Client: A tryptophan sits in a loop at the binding site of my target, a DUF4406 domain-containing protein. How does my nanobody meet it?

The target sequence is: MKIYLSGPISGIENYKENFAAAEREAREKLSDWEPEIFNPANIILPKDATHEDYMKICMQKLADCDTIYMLNGWQESRGACREYGYALGRQMAIFHQPKPEKDKTFAERVMDKLKRIYEEDSK

The starting nanobody is: QVQLQESGGGLVQAGGSLRLSCAASGSSYIISAMGWYRQAPGKQREFVAISLLRRPFYAGSVKGRFTISRDNAKNTVYLQMNSLEPEDTAVYYCNVYEYTDFYWGQGTQVTVSA

Structure prediction before any mutation:
């Protein structure tokens, strides 16, 4: 399973940490399917490379993947929105990062706990 | 909220075939993954097969004997199980991924007699 991580980079101070966390999360959640993860935050480019050069490399790697993993905040990122549209047109599998616990409502937190209880009972 | 309806389980003799079905309803997003896990008595739940939108994946123990397919218009996944062995006896659970969450069916019993 070839997974592309997609999310905000420009103007984000801790974007590498966000992408590293998403990589660990996707590897754990999708572990039964032998994930191979491409992390675009780890691309190293020549100092004269443009933003468009970066986006071109990312699109080539995205075309090689069968799955996209959307980070939180991707809706506010032009690059992530472009990648999402590509994934829709190519009928790639689309996975979404879960909402951070601090941003969840009480109802959402209760439903998450019930789901974990249900999954434990099915072992 | 996704609701799953499983069918097609039952009793079959070794070497026989069964076809499982699972229909998903109440989805608000594209269902990226539909598939099957199984649990035999006294064992942990194990992966059987998953269908992504473009390609399937199989556990090594069922590869070549089981075929997964999906009808995206009906949000339905099928598992064709051929050359069944007594070791395939288990409760088979439908598993669906929608948005951020996995959803599980209630399970269907498959029993393969010697």
């Amino acid at each position: 399973m070839k997974i592309y991580l997609s999310g905000p980079i420009s103007g984000i101070e801790n974007y590498k940490e966000n992408f590293a966390a998403a990589e660990r999360e996707a590897r754990e959640k999708l572990s039964d399917w032998e994930p191979e993860i491409f992390n675009p935050a780890n691309i190293i480019l020549p100092k004269d490379a443009t933003h468009e050069d970066y986006m071109k490399i990312c699109m080539q790697k995205l075309a090689d993947c069968d799955t996209i993993y959307m980070l939180n905040g991707w809706q506010e990122s032009r690059g992530a929105c472009r990648e999402y549209g590509y994934a829709l047109g190519r009928q790639m599998a689309i996975f979404h990062q879960p909402k951070p616990e601090k941003d969840k409502t009480f109802a959402e937190r209760v439903m998450d706990k019930l789901k974990r209880i249900y999954e434990e009972d099915s072992k | 909220q996704v609701q799953l309806q499983e069918s097609g389980g039952g009793l079959v003799q070794a070497g026989g075939s069964l076809r499982l079905s699972c229909a998903a309803s109440g989805s608000s997003y594209i269902i990226s993954a539909m598939g099957w896990y199984r649990q035999a008595p006294g064992k942990q739940r194990e992966f059987v097969a998953i269908s992504l939108l473009r390609r399937p994946f199989y556990a090594g123990s069922v590869k070549g004997r089981f075929t997964i397919s999906r009808d995206n218009a009906k949000n339905t996944v099928y598992l064709q199980m051929n050359s069944l062995e007594p070791e395939d006896t288990a409760v088979y659970y439908c598993n669906v991924y929608e948005y951020t969450d996995f959803y599980w069916g209630q399970g269907t019993q498959v029993t393969v007699s010697a």

Consultant: That is target Trp33, and binder Ala33, Phe47, Ile50 and Phe102 gather around it. Nearby, all three CDRs meet the target stretch from Gln91 to Pro98, which includes a strand. Numbering is sequential along each chain and follows no antibody scheme. All structures and binding effects here are computed, with no experimental measurement behind them.

Client: Call the best design so far the parent sequence. What do the binder edits L53I and T100S do to it?

Consultant: They are predicted to be neutral and are not kept. In CDR2, Ile53 touches target Gln91 as leucine does. In CDR3, the smaller Ser100 gives up target Pro98 but gains a backbone hydrogen bond with target Lys29, perhaps an even trade.

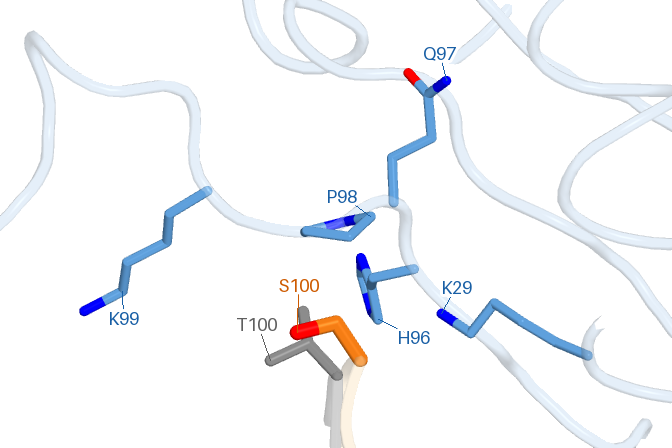
T100S beside target Lys29, His96 and Pro98, with the old side chain gray, the new one orange and target residues blue. The close-ups each come from a single predicted structure, whose polar contacts are dashed; the text follows the consensus of the predictions, so the two can differ.

Client: What about Y97T with F102L?

Consultant: That ranks far worse, and the binder cannot be placed reliably. In the parent sequence, CDR3 Tyr97 lies against target Phe95 and hydrogen-bonds to the backbone of target His96, while Phe102 meets target Trp33. Removing both rings probably sacrifices too much packing.

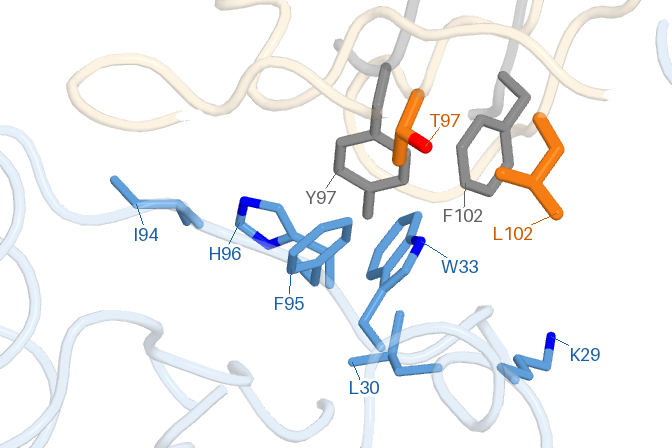
Y97T and F102L with target Trp33, Phe95 and His96.

Client: And L53I with R54D?

Consultant: Predicted affinity is about the same, so the parent sequence stays. Ile53 adds target Ala93. Asp54 removes a positive charge near target Arg90 but loses the arginine's contact with target Gln91, which may offset any relief from repulsion.

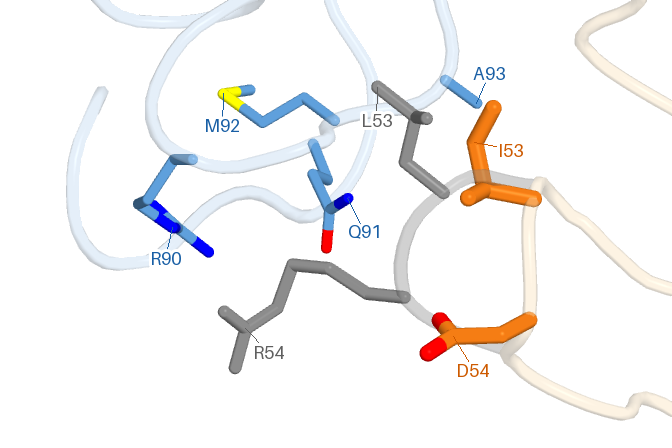
L53I and R54D with target Arg90, Gln91 and Ala93.

Client: How do S32K and F102L fare?

Consultant: They give a far poorer predicted binder, with no dependable arrangement on the target. Ser32 in CDR1 sits against target Ala93 and Ile94, hydrogen-bonding to the latter's backbone. A long, charged lysine may not fit there, although the loss of binder Phe102 could also be responsible.

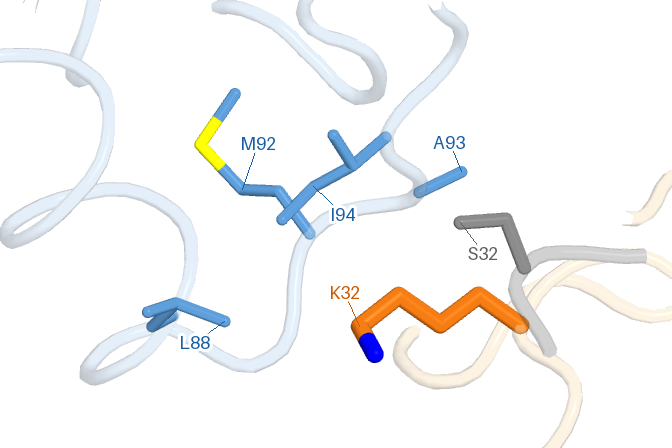
S32K with target Met92, Ala93 and Ile94.

Client: Suppose F102L comes with Y99A?

Consultant: The pair is predicted to be strongly deleterious, and its contacts are too uncertain to read. Binder Tyr99 rests on target His96 and pairs with it backbone to backbone; alanine offers much less surface. F102L is common to three large losses, which makes it suspect, but it never appears alone.

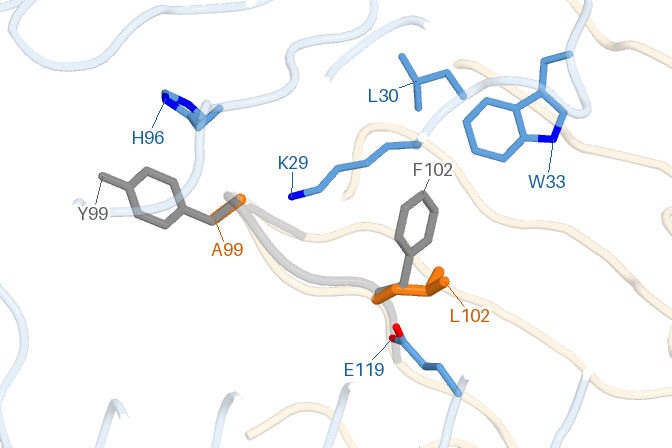
Y99A and F102L with target Trp33 and His96.

Client: What happens with R55Y and Y99E?

Consultant: Predicted affinity is lower. Tyr55 in CDR2 still touches target Asp66 but cannot form arginine's salt bridge. Glu99 keeps the backbone bond and contact with target His96, though without an aromatic face. Either change could carry the cost.

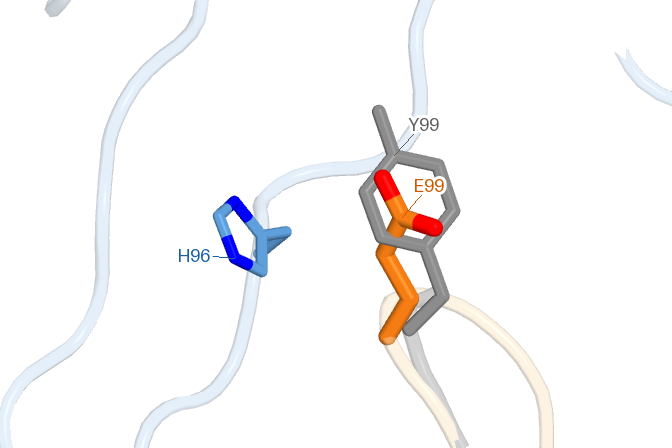
Y99E at target His96, with the old binder laid onto the new pose.

Client: And the trial of L52I and R54N?

Consultant: It ranks far worse, and no trustworthy complex emerges. Binder Leu52 spans target Met1 and Ala93, and Arg54 leans on target Gln91. Since aspartate is tolerated at binder position 54, I suspect isoleucine's branching near the backbone fits poorly at 52.

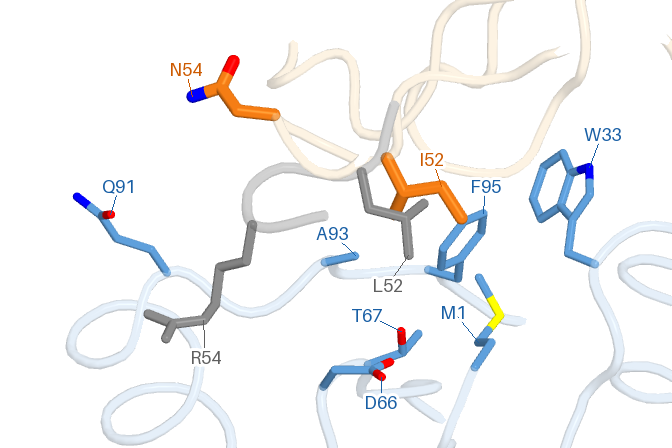
L52I and R54N with target Met1, Gln91 and Ala93.

Client: What of L53I with R55T?

Consultant: This is a better predicted binder and becomes the parent sequence. Ile53 reaches target Ala93 as well as Gln91, while Thr55 loses the salt bridge and only grazes target Asp66. Binder Ser32 gains target Phe95, and framework Tyr37 gains a hydrogen bond to target Trp33. The salt bridge thus looks dispensable. The earlier neutral pairs containing L53I hint that threonine helps, without isolating it.

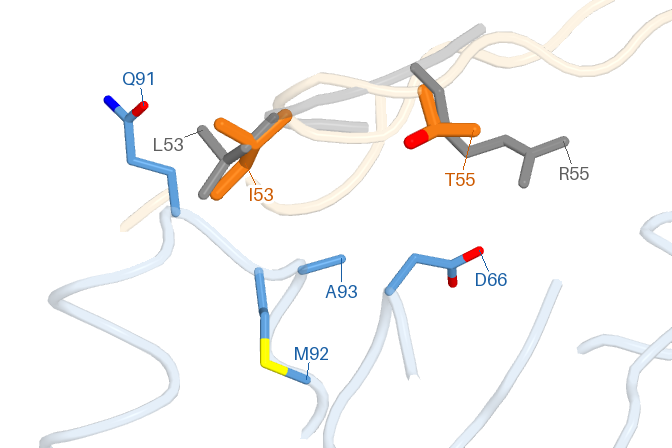
L53I and R55T with target Asp66, Gln91 and Ala93.

Client: How about I30W and I53Q?

Consultant: Together they are predicted to be deleterious. Trp30 in CDR1 settles against target Leu88, which isoleucine hardly reaches, and Gln53 exchanges target Ala93 for Met92. A polar side chain may suit that patch less well, but the contacts do not clearly explain the drop.

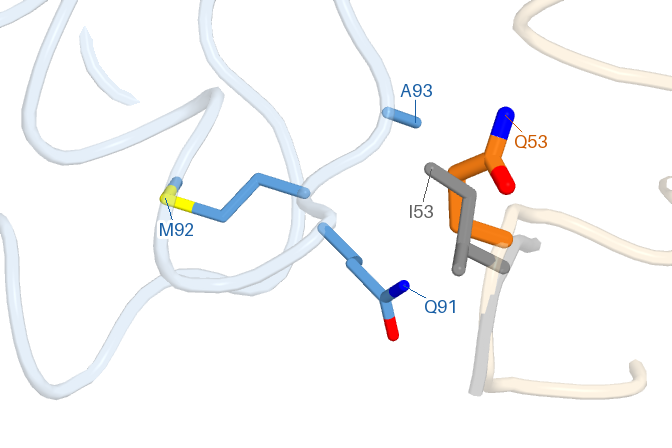
I53Q with target Gln91, Met92 and Ala93.

Client: What do S32A and F57Y bring?

Consultant: Higher predicted affinity, so both are carried forward. Ala32 keeps only target Phe95, giving up Ala93 and Ile94 along with the backbone hydrogen bond. Tyr57 in CDR2 stays on target Met1 and adds a hydrogen bond to target Asp66, a natural partner for a hydroxyl. Binder Tyr97 also bonds to target Lys29. These gains may outweigh the lost serine contacts.

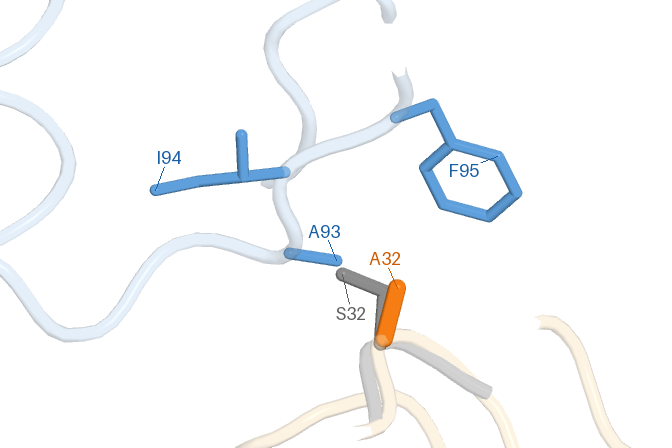
S32A with target Ala93, Ile94 and Phe95.

Client: And L52Y with Y57K?

Consultant: That design ranks far worse. Tyr52 hydrogen-bonds to target Thr67, and Lys57 leaves target Met1 for Trp33 and a salt bridge with Glu34. However, both positions lose target Asp66, and binder Tyr37 loses its bond to target Trp33. The new polar contacts apparently cannot repay the disturbed fit.

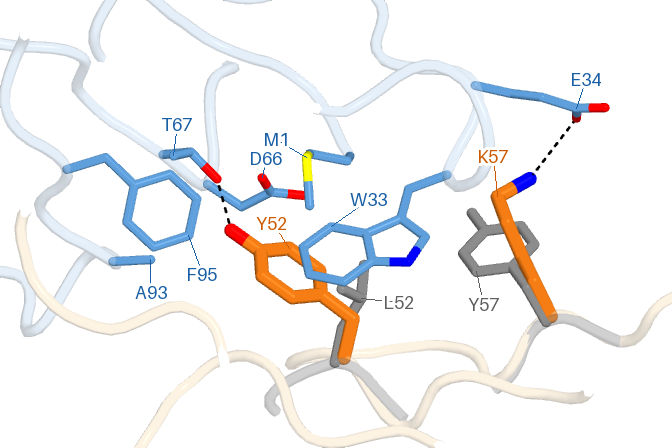
L52Y and Y57K with target Met1, Glu34, Asp66 and Thr67, the old binder laid onto the new pose.

Client: What is predicted for A32I and I50W?

Consultant: Much lower predicted affinity, with no reliable placement. Binder Ala32 touches target Phe95, and Ile50 in CDR2 touches target Trp33. Both edits add bulk where the surfaces already meet, so crowding is plausible at either.

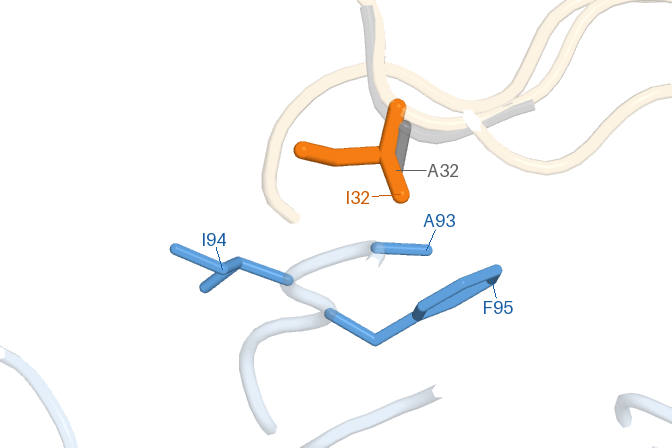
A32I with target Ala93, Ile94 and Phe95, the variant laid onto the earlier design's pose.

Client: How does S28I with I53P compare?

Consultant: It is predicted to be beneficial and becomes the parent sequence. Position 28 in CDR1 makes no consistent target contact before or after. In the outgoing parent sequence, Ile53 touches target Gln91 and Met92; Pro53 holds both and adds Ala93. Binder Tyr97 loses its bond to the backbone of target His96. Proline may steady CDR2 in a useful shape, though the two edits cannot be separated.

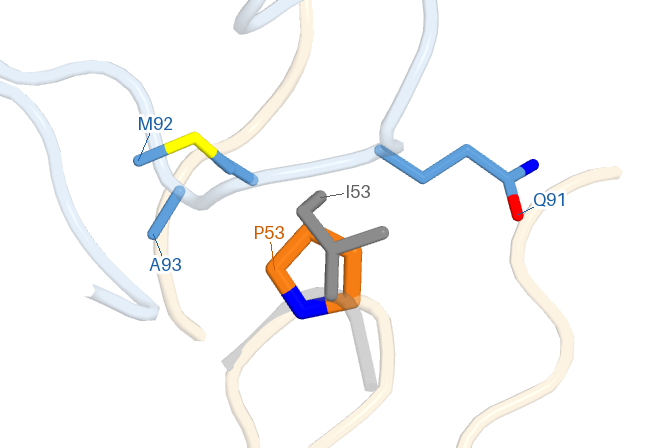
I53P with target Gln91, Met92 and Ala93, the old binder laid onto the new pose.

Client: What about T100S and F102Y?

Consultant: They rank about level with the parent sequence and are dropped. Ser100 keeps target Pro98 but loses His96, and both new residues make backbone-involving hydrogen bonds with target Lys29. Tyr102 still lies against target Trp33, consistent with an aromatic ring being what matters there.

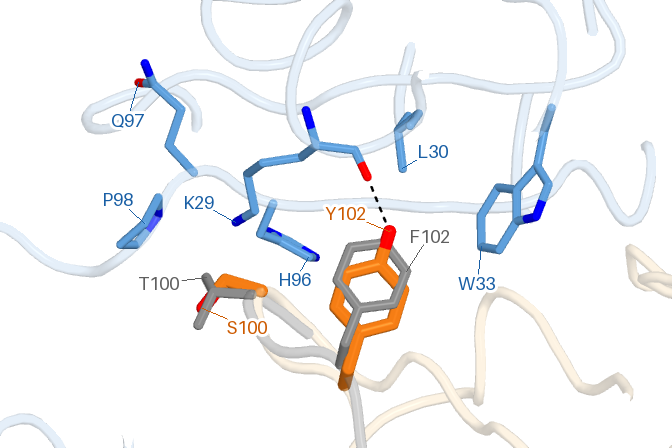
T100S and F102Y with target Lys29, Trp33, His96 and Pro98.

Client: And R54T with E98Q?

Consultant: The pair is predicted to be neutral, so neither is kept. Thr54 only brushes target Arg90 and Gln91, and CDR3 position 98 has no stable partner either way. Binder Ile31 gains a backbone bond with target Ile94 while binder Tyr97 loses its bond to target Lys29, changes that may cancel.

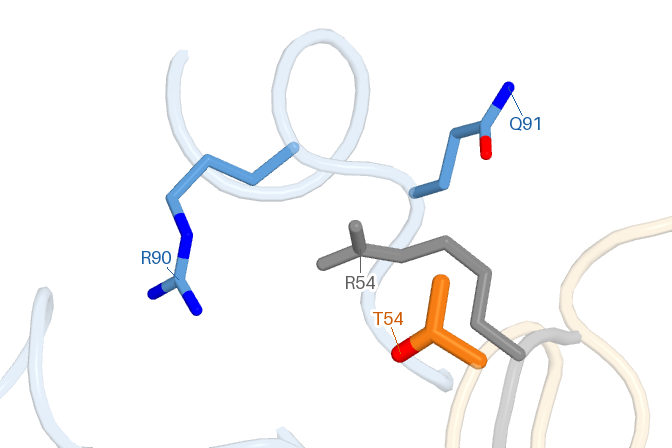
R54T with target Arg90 and Gln91.

Client: What follows from I50L and Y97N?

Consultant: A poorer predicted binder. Leu50 still meets target Trp33, but the shorter Asn97 keeps only target Phe95 and loses Lys29. Binder Ala33 also leaves target Trp33, and binder Tyr99 loses its backbone bond with target His96. Tyrosine's reach may brace CDR3, although I50L could share the blame.

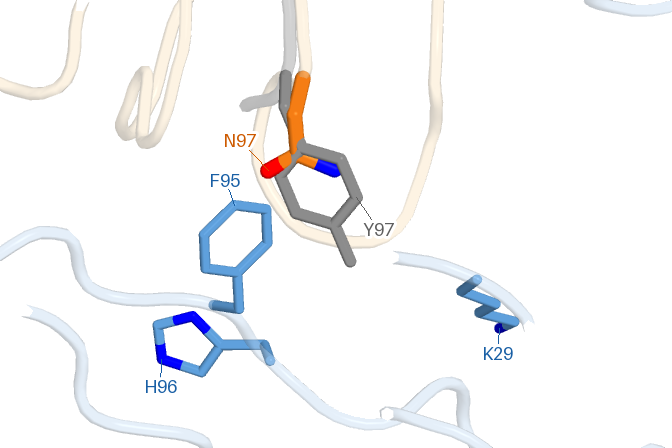
Y97N with target Lys29, Phe95 and His96.

Client: Which design comes out best overall?

Consultant: The one carrying S28I, S32A, I53P, R55T and F57Y, which ranks far better than the start. Its confidently modelled interface also includes a salt bridge from binder Asp101 to target Lys115 and a hydrogen bond from framework Trp104 to target Glu119.

Its sequence is: QVQLQESGGGLVQAGGSLRLSCAASGSIYIIAAMGWYRQAPGKQREFVAISLPRTPYYAGSVKGRFTISRDNAKNTVYLQMNSLEPEDTAVYYCNVYEYTDFYWGQGTQVTVSA

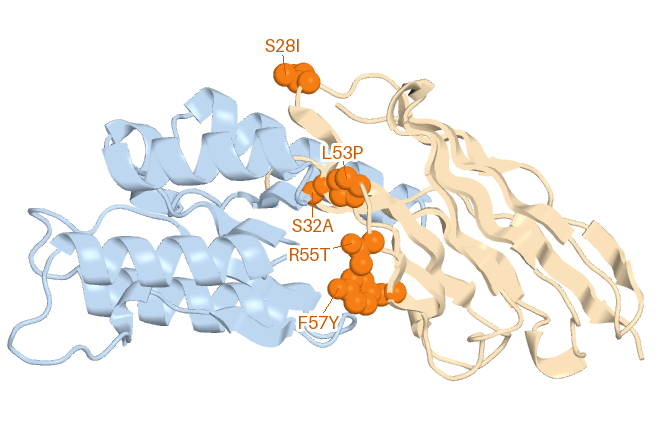
The whole final complex, with the target pale blue, the binder pale orange and side chains that differ from the start as orange spheres.

Client: So what does this target want from a binder?

Consultant: The predictions favor a nonpolar surround for target Trp33, made from binder Ala33, Phe47, Ile50 and an aromatic ring at 102, with Tyr37 hydrogen-bonding to target Asp32 and Trp33. Along the target strand and the loop entering it, they favor a small residue at binder position 32, proline at 53, and tyrosines at 97 and 99. Near target Met1 and Asp66, they favor binder Leu52 and Tyr57, with a short threonine at 55. Binder positions 54 and 100 tolerate some change.

They disfavor added bulk at 32 or 50, replacing Leu52, lysine at 57, and removing the rings at 97, 99 or 102. Because the edits come in pairs, each of these preferences is an inference. Across the trials, an extra hydrogen bond or salt bridge does not by itself ensure higher predicted affinity.